# Design review: a minibinder for an AraC/XylS-type protein

The target is an HTH araC/xylS-type domain-containing protein from Neptunomonas japonica, possibly one domain of it.

Target sequence: MDHPFVKGLPCFIHIKASETPQLAWLRSLVTVLANESRQPSPGSTVIVDRLTEVLFIQLMRTYMENSSNSEGYIIALADLQIGSALNLIHSETKAHWSVEQLGDAVSLSRTAFTEKLSRMVGMPPKTYLINWRMQKAKTQLEHTDTAMIDIAQGAGYSSEAAFSKAFKHYYDQPPGQVRRNSNPH

Starting binder, 70 residues: SRRRRRREPGISLETRLDGDRLEFTLADYIPDDDRGLRVRTISVSAPADRLADRLRVVADALRRRAARLQ

Predicted structure:
């Protein structure tokens, strides 16, 4: 199961104290998170959520400062043209984006856009759009009561059957099963 | 997996995608008075799409800084 965000992240990082003057700051975050998790009090969930996001951002900033290769999502987000296109996709200002529409929005021909995004993100734009739509659909299945046909239409499929087949191919599970495994009601 | 966990002072991070959630396992290797290392481990997680949204904000700010170089 692929998520564009995960493709840009190393699965293991070690930050040496001897090489990182700001380690004390990071260690303080870890200490606060550990204490809050061990002894919850009112507001602990909010504190942990916010500090987890801060920690994540700081680790990614360290990764971005040390990375010069074209791996992944994070580097693509920093590019003026590709980052803008990804923001358009993720902002959901339009229900469906075509590769040509995205290229036009960032002043690139379809061919130039396809080549640049593929190089920076590691997959063709159409594949990226499908991955994003499937990820959004999975979130809807797990956290909402939205009808399957409406989820399928939002993912760009004309029928529930076509959506279900694509979803199963992508996630190795049918969408009905994902909903049942995650159903809070 | 076969990688040594870098047993010098510092912080290790392992990330793992579990469904739509990204898990972070952090190990803080702290010097100990007994001539060794103490390890404190925490695990936290968040929806991967929400973390991607946070990165998009940071990336946008980086783009604006680069463009504005006054």
């Amino acid at each position: 199961m692929d998520h564009p965000f995960v493709k840009g992240l190393p699965c293991f990082i070690h930050i040496k104290a001897s090489e990182t003057p700001q380690l004390a700051w990071l260690r303080s975050l870890v200490t606060v998170l550990a204490n809050e998790s061990r002894q919850p009090s009112p507001g602990s969930t909010v504190i942990v959520d916010r500090l987890t996001e801060v920690l994540f951002i700081q680790l990614m900033r360290t990764y971005m400062e040390n990375s010069s290769n074209s791996e992944g999502y994070i580097i693509a987000l920093a590019d003026l043209q590709i980052g803008s296109a990804l923001n358009l996709i993720h902002s959901e200002t339009k229900a469906h984006w075509s590769v040509e529409q995205l290229g036009d929005a960032v002043s690139l021909s379809r061919t130039a856009f396809t080549e640049k995004l593929s190089r920076m993100v590691g997959m063709p734009p159409k594949t990226y759009l499908i991955n994003w739509r499937m990820q959004k659909a999975k979130t809807q299945l797990e956290h909402t009561d939205t009808a399957m046909i409406d989820i399928a239409q939002g993912a760009g499929y004309s029928s529930e059957a076509a959506f279900s087949k694509a979803f199963k191919h992508y996630y190795d599970q049918p969408p009905g099963q994902v909903r049942r495994n995650s159903n809070p009601h | 997996s076969r990688r040594r966990r870098r047993r010098e002072p510092g912080i290790s991070l392992e990330t793992r995608l579990d469904g739509d959630r990204l898990e972070f396992t952090l190990a803080d290797y702290i010097p100990d008075d007994d001539r060794g290392l103490r390890v404190r481990t925490i695990s936290v997680s968040a929806p991967a799409d929400r973390l991607a949204d946070r990165l998009r904000v940071v990336a946008d700010a980086l783009r604006r800084r680069a463009a504005r170089l006054q």

The starting binder has three strands and a helix. Its first strand pairs with a target strand, with binder Ile11 and Leu13 hydrogen-bonding to the backbone of target Ile15 and Ile13. Binder Phe24, Leu26 and Ile42 rest against target helices, while the binder's helix lies across target Phe5, Glu53, Phe56 and Ile57.

All structures and effects described here are computed from models of the interface, and none is measured. Mutations are always in the binder, and each mutant is compared with the parent, the best design so far.

## Leu17Gln

The predicted outcome of Leu17Gln is a gain in binding. On the first strand, leucine lies against target Val6, whereas glutamine packs against target Asp2 and hydrogen-bonds to it. An amide plausibly suits this polar end of the target chain. The mutant becomes the parent.

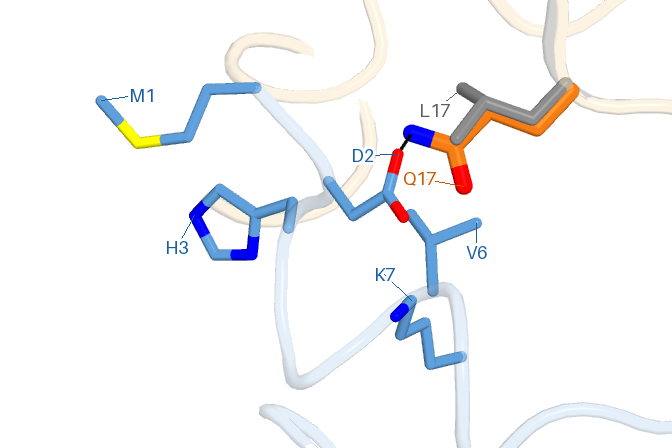
Leu17Gln near target Met1, Asp2, His3 and Val6, with the old binder overlaid on the new pose, the old side chain gray, the new orange and target residues blue. In every panel, a dashed line is a polar contact in that particular model; a bond that most other predictions lack is treated as absent in the text.

## Ala59Gly

For this binder, Ala59Gly is predicted to be binding-neutral. The helix alanine only grazes target Ile74 and Ala78, and glycine only grazes target Ile75, so the lost methyl group probably contributes little. The parent stays.

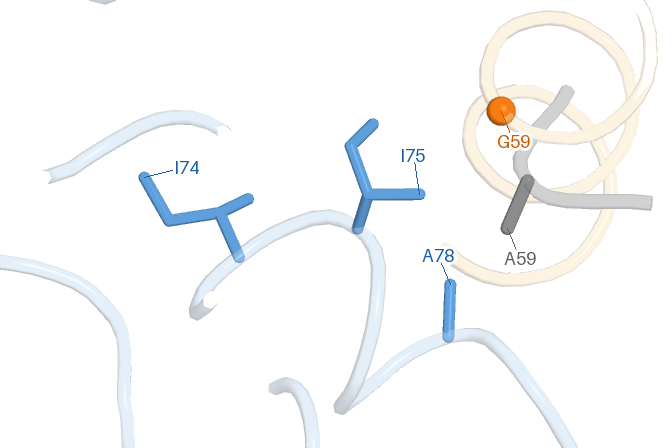
Ala59Gly beside target Ile74, Ile75 and Ala78.

## Arg2Leu/Arg50Tyr/Leu51Ile

Our model suggests that Arg2Leu/Arg50Tyr/Leu51Ile hinders recognition of the target. In the helix, Tyr50 replaces a salt bridge to target Glu53 with a hydrogen bond, though it also removes a positive charge near target Arg50. Binder Ile51 keeps target Phe56 but loses Glu53, and position 2 makes little contact either way. A looser hold on that glutamate may explain the loss. The mutant is dropped.

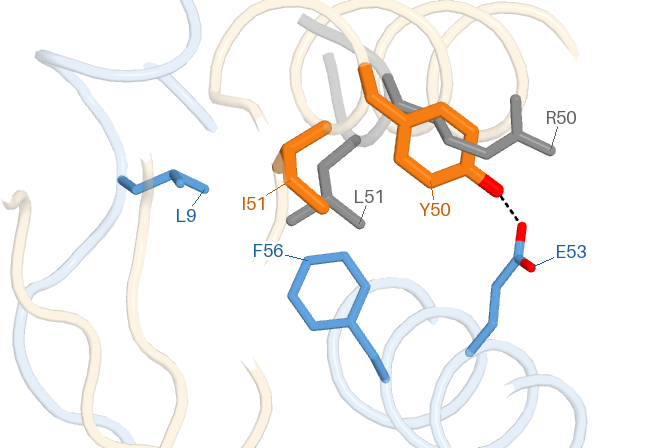
Arg50Tyr and Leu51Ile with target Leu9, Glu53 and Phe56.

## Arg6Pro/Thr15Pro/Leu62Phe

If Arg6Pro/Thr15Pro/Leu62Phe is made, the binder is expected to bind better. Pro6 gives a loop position with no lasting contact a place against target His14. Pro15, lacking an amide hydrogen, gives up the backbone bond to target Cys11 but packs on it and Leu9. In the helix, Phe62 trades target Ile74 and Ile75 for Arg61, Met64 and Glu65, whose long side chains can cradle a ring. Any of these could help, and all carry forward.

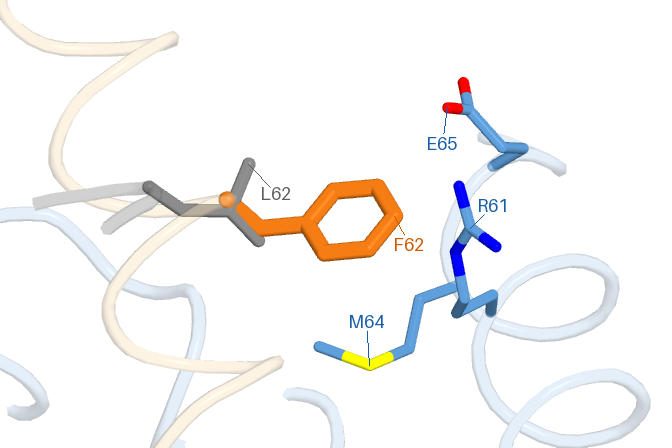
Leu62Phe with target Arg61, Met64 and Glu65.

## Ala59Leu

Against the target, Ala59Leu makes for an essentially unchanged binder in the model. Alanine now touches target Leu77, while leucine reaches Phe5, Met64, Ile74 and Ala78. The extra packing brings no clear benefit, and with glycine also neutral, this position appears tolerant of size. Alanine stays.

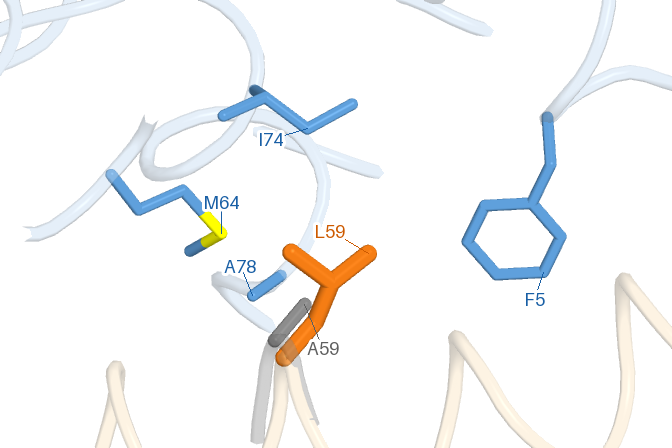
Ala59Leu among target Phe5, Met64, Ile74 and Ala78.

## Pro47Ile/Val58Pro

Swap in Pro47Ile/Val58Pro and the binder is predicted to end up weaker. Neither residue at 47 holds a steady contact. Valine at 58 packs against target Arg61, a contact that proline loses, and binder Phe62 loses it too. Proline interrupts helical hydrogen bonding, making it the likelier culprit. The parent is kept.

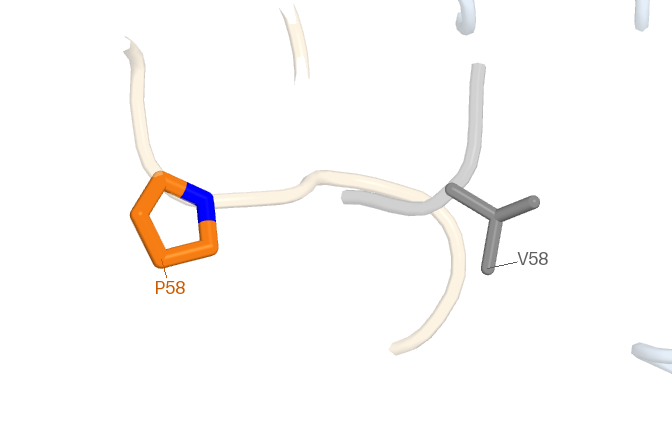
Val58Pro, with no target residue near enough to draw.

## Asp53Arg/Arg54Asp

The computed outcome of Asp53Arg/Arg54Asp is a gain in binding. Binder position 53 has no stable contact before or after. Position 54 keeps its packing on target Ile57 but exchanges a salt bridge with target Glu53 for a nearby like charge. That would ordinarily be unfavorable, so the contacts do not explain the gain. Both helix mutations enter the parent.

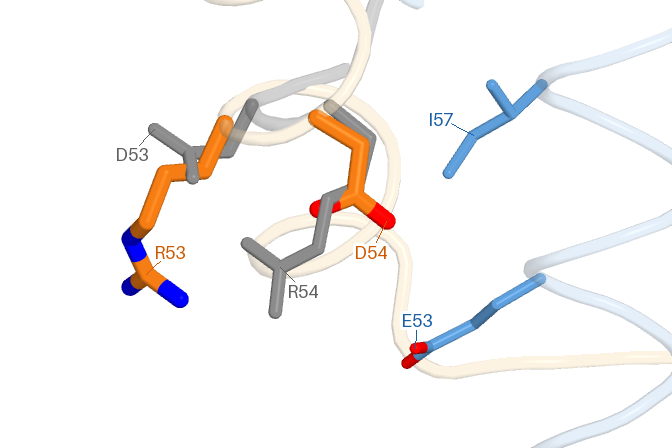
Asp53Arg and Arg54Asp near target Glu53 and Ile57.

## Ile11Val/Asp28Gly/Asp54Arg

For this binder, Ile11Val/Asp28Gly/Asp54Arg is predicted to hinder binding. Val11 preserves the strand pairing but loses target Leu23, while reaching Arg27 and Leu59. Gly28 removes the second strand's salt bridge to target Arg27, and binder Glu8 loses its bridge to target Lys16. Arg54 restores the bridge to target Glu53 without rescuing the mutant. The losses around the sheet may be responsible, and the parent stands.

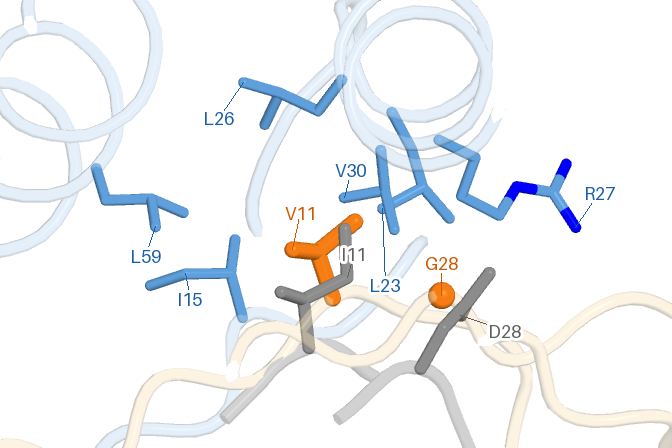
Ile11Val and Asp28Gly with target Ile15, Leu23, Leu26, Arg27, Val30 and Leu59.

## Ala67Gly

Our model suggests that Ala67Gly does not affect recognition of the target. Both residues merely brush target Leu80 from the end of the binder's helix, so there is probably little to lose. The mutation is not kept.

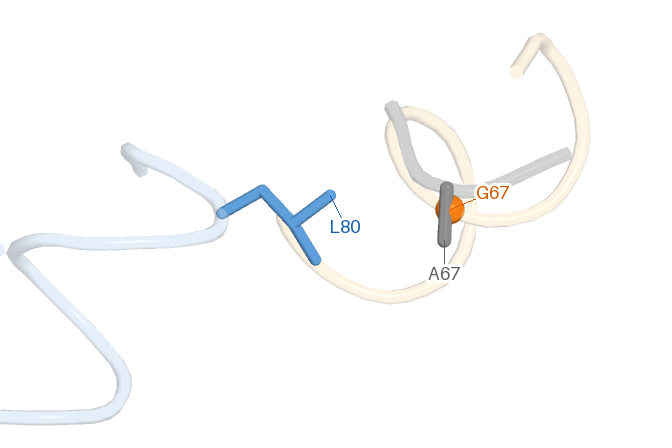
Ala67Gly beside target Leu80.

## Tyr29Trp/Asp54Phe

If Tyr29Trp/Asp54Phe is made, the binder is expected to bind about equally well. Trp29 retains the backbone hydrogen bond to target Arg27 and adds packing on His14, although binder Ser12 loses its hydrogen bond to that histidine. Phe54 removes the like charge and packs on target Glu53 and Ile57. Relieving that apparent repulsion yields no net gain here, and the parent is unchanged.

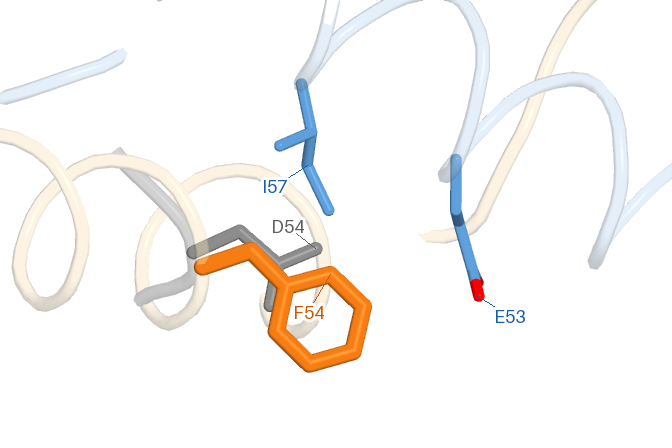
Asp54Phe with target Glu53 and Ile57.

## Arg16Ile/Ala48Asp/Leu55Met

Against the target, Arg16Ile/Ala48Asp/Leu55Met makes for a far worse binder in the model, and the pose changes. Leu55 in the parent sits against target Phe5, Met60 and Leu77, but Met55 only skims Val30. Position 48 moves from the fringe of target Val6 to a salt bridge with Arg27. Position 16, on the first strand, has no steady contact in either design. The new contacts probably reflect the shifted pose and cannot identify its cause. The mutant is discarded.

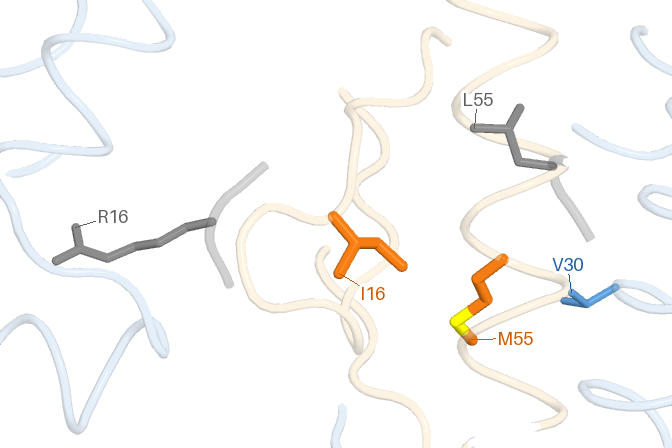
Leu55Met and Arg16Ile with target Val30, the old binder overlaid on the new pose.

## Gly10Gln/Ala52Leu/Phe62Trp

Swap in Gly10Gln/Ala52Leu/Phe62Trp and predicted binding weakens. Gln10 packs on target Lys16, which glycine only brushes, while binder Glu8 loses its salt bridge there and hydrogen-bonds to target Ala17 and Ser18. Leu52 keeps target Phe5 but loses His3, and Trp62 loses target Arg61. The larger side chains may disturb existing contacts, though none is tested alone. The parent remains.

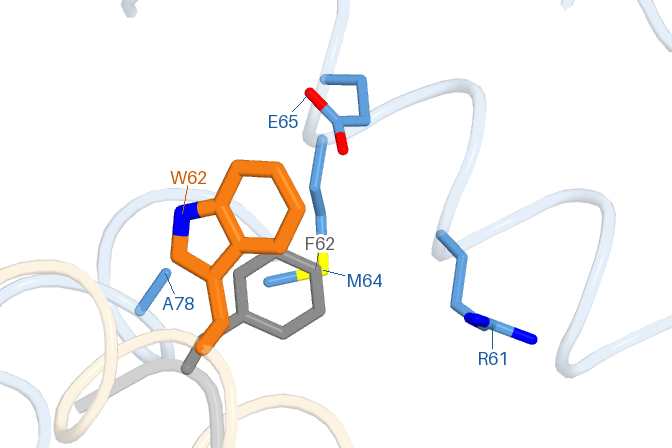
Phe62Trp with target Arg61, Met64, Glu65 and Ala78.

## Leu22Val/Leu55Ser

The predicted outcome of Leu22Val/Leu55Ser is no real change in binding. Val22, on the second strand, retreats from target Leu9. Ser55 loses target Leu77 but still touches Phe5 and Met60. Despite its hydrophobic surroundings, position 55 apparently does not require a large nonpolar side chain. Both leucines stay.

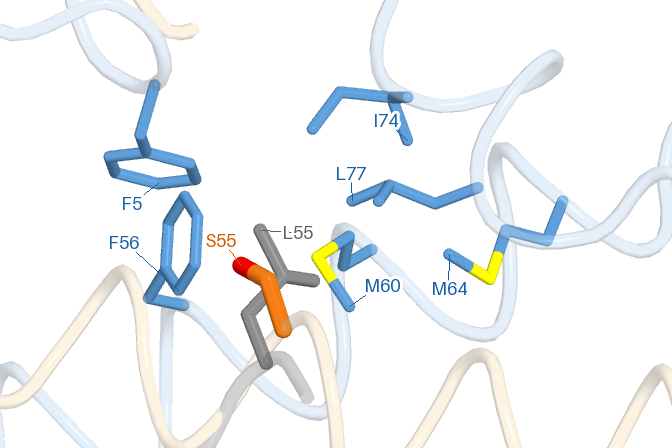
Leu55Ser among target Phe5, Phe56, Met60, Met64, Ile74 and Leu77.

## Pro15Tyr/Leu55Glu

For this binder, Pro15Tyr/Leu55Glu is predicted to hinder binding. Tyr15 restores the backbone bond to target Cys11 and hydrogen-bonds to the backbone of Val6 and Leu9. Glu55 bonds to the backbone of target Phe5 and Val6 but loses Leu77. Since serine is tolerated at 55, the cost may lie in burying a charge, or in the bulky tyrosine rearranging nearby packing. Neither is kept.

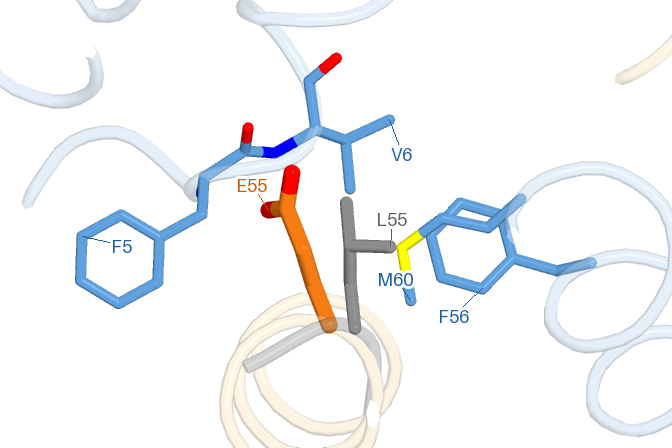
Leu55Glu with target Phe5, Val6, Phe56 and Met60.

## Arg21Lys/Leu51Phe

Our model suggests that Arg21Lys/Leu51Phe leaves recognition of the target about the same. Lys21 loses the second strand's salt bridge to target Asp49. Phe51 keeps target Phe56 and exchanges Glu53 for the hydrophobic Leu9 and Met60. These effects may cancel, or both may be small. The parent is retained.

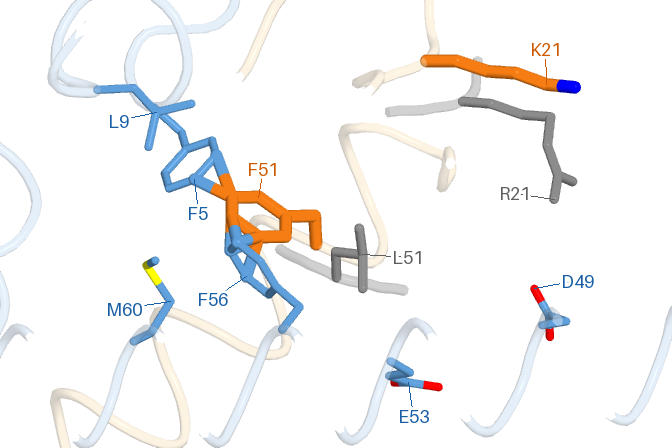
Leu51Phe and Arg21Lys with target Phe5, Leu9, Asp49, Glu53, Phe56 and Met60.

## Arg16Asn/Leu22Val

If Arg16Asn/Leu22Val is made, the binder is expected to bind far worse. Val22 loses target Leu9, binder Pro15 does too, and binder Arg21 loses its bridge to target Asp49. Neither residue at 16 steadily touches the target. Yet Leu22Val is tolerated alongside Leu55Ser, and both mutants replacing Arg16 fare much worse, so the arginine may support the binder's fold or pose indirectly. The mutant is set aside.

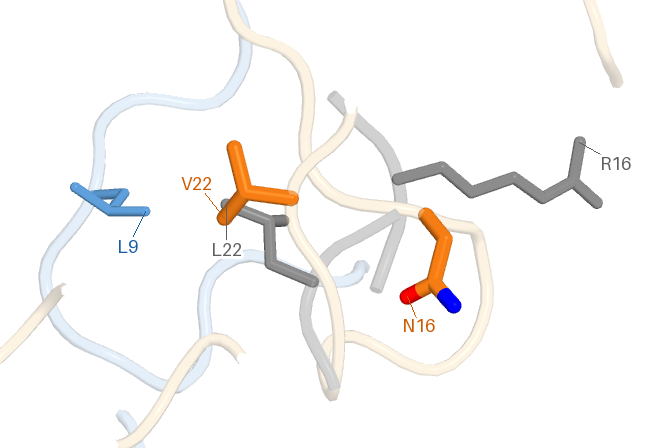
Leu22Val and Arg16Asn with target Leu9.

## Phe24Leu/Val57Ala

Against the target, Phe24Leu/Val57Ala makes for a better binder in the model. Leu24, on the second strand, keeps target Phe56 and gives up Thr52, while helix position 57 has no lasting contact either way. Binder Leu55 gains target Phe56, and binder Gln17 hydrogen-bonds to the backbone of target Met1. The smaller side chains may let the sheet and helix settle more closely. Both carry forward.

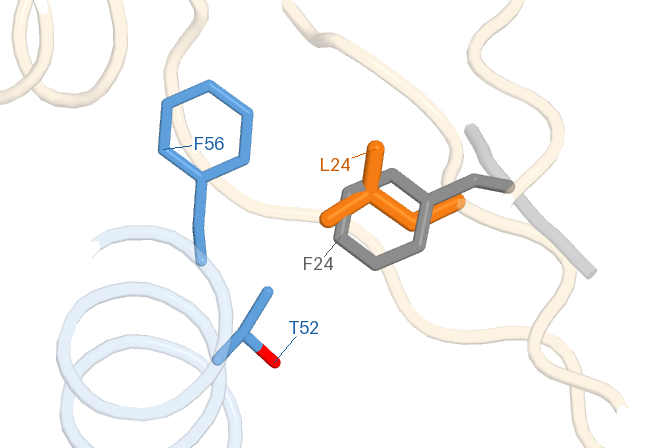
Phe24Leu with target Thr52 and Phe56.

## The final design

The best design combines Arg6Pro/Thr15Pro/Leu17Gln/Phe24Leu/Asp53Arg/Arg54Asp/Val57Ala/Leu62Phe. It is predicted to bind far better than the starting design, with a confidently modelled interface.

Final sequence: SRRRRPREPGISLEPRQDGDRLELTLADYIPDDDRGLRVRTISVSAPADRLARDLRAVADAFRRRAARLQ

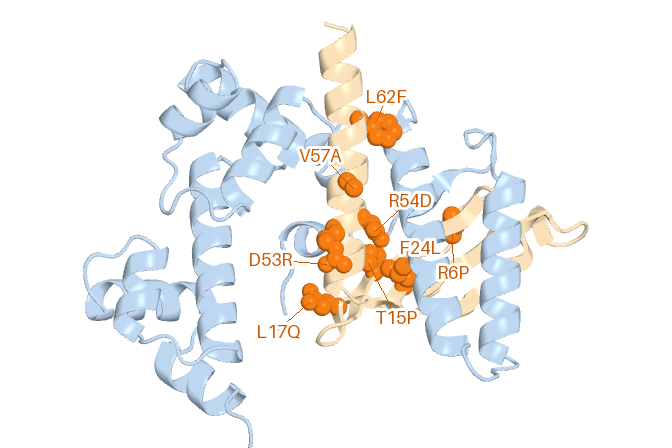
The final complex, with the target pale blue, the binder pale orange and side chains that differ from the start as orange spheres.

## What this target wants

The predictions favor a binder that pairs with the target's strand at Ile13 and Ile15, using hydrophobic residues at binder positions 11 and 13. Binder Leu13, Leu24, Leu51 and Leu55 surround target Phe56, while Val58 and Phe62 cover target Arg61 and Met64. Around these, the favored design has Pro6 on target His14, Pro15 on target Leu9 and Cys11, and salt bridges from binder Asp28 to target Arg27 and binder Arg50 to target Glu53. Glutamine at binder position 17, beside the target's N-terminus, is the only gain traced to a single mutation.

The predictions also favor keeping binder Arg16, despite its lack of direct contact. They caution against proline at binder position 58, glutamate at 55, tyrosine at 15 and enlarging positions 10, 52 and 62 together, although each warning comes from combined mutations. Binder positions 59 and 67 appear forgiving, and extra packing or a restored salt bridge does not by itself ensure better predicted binding.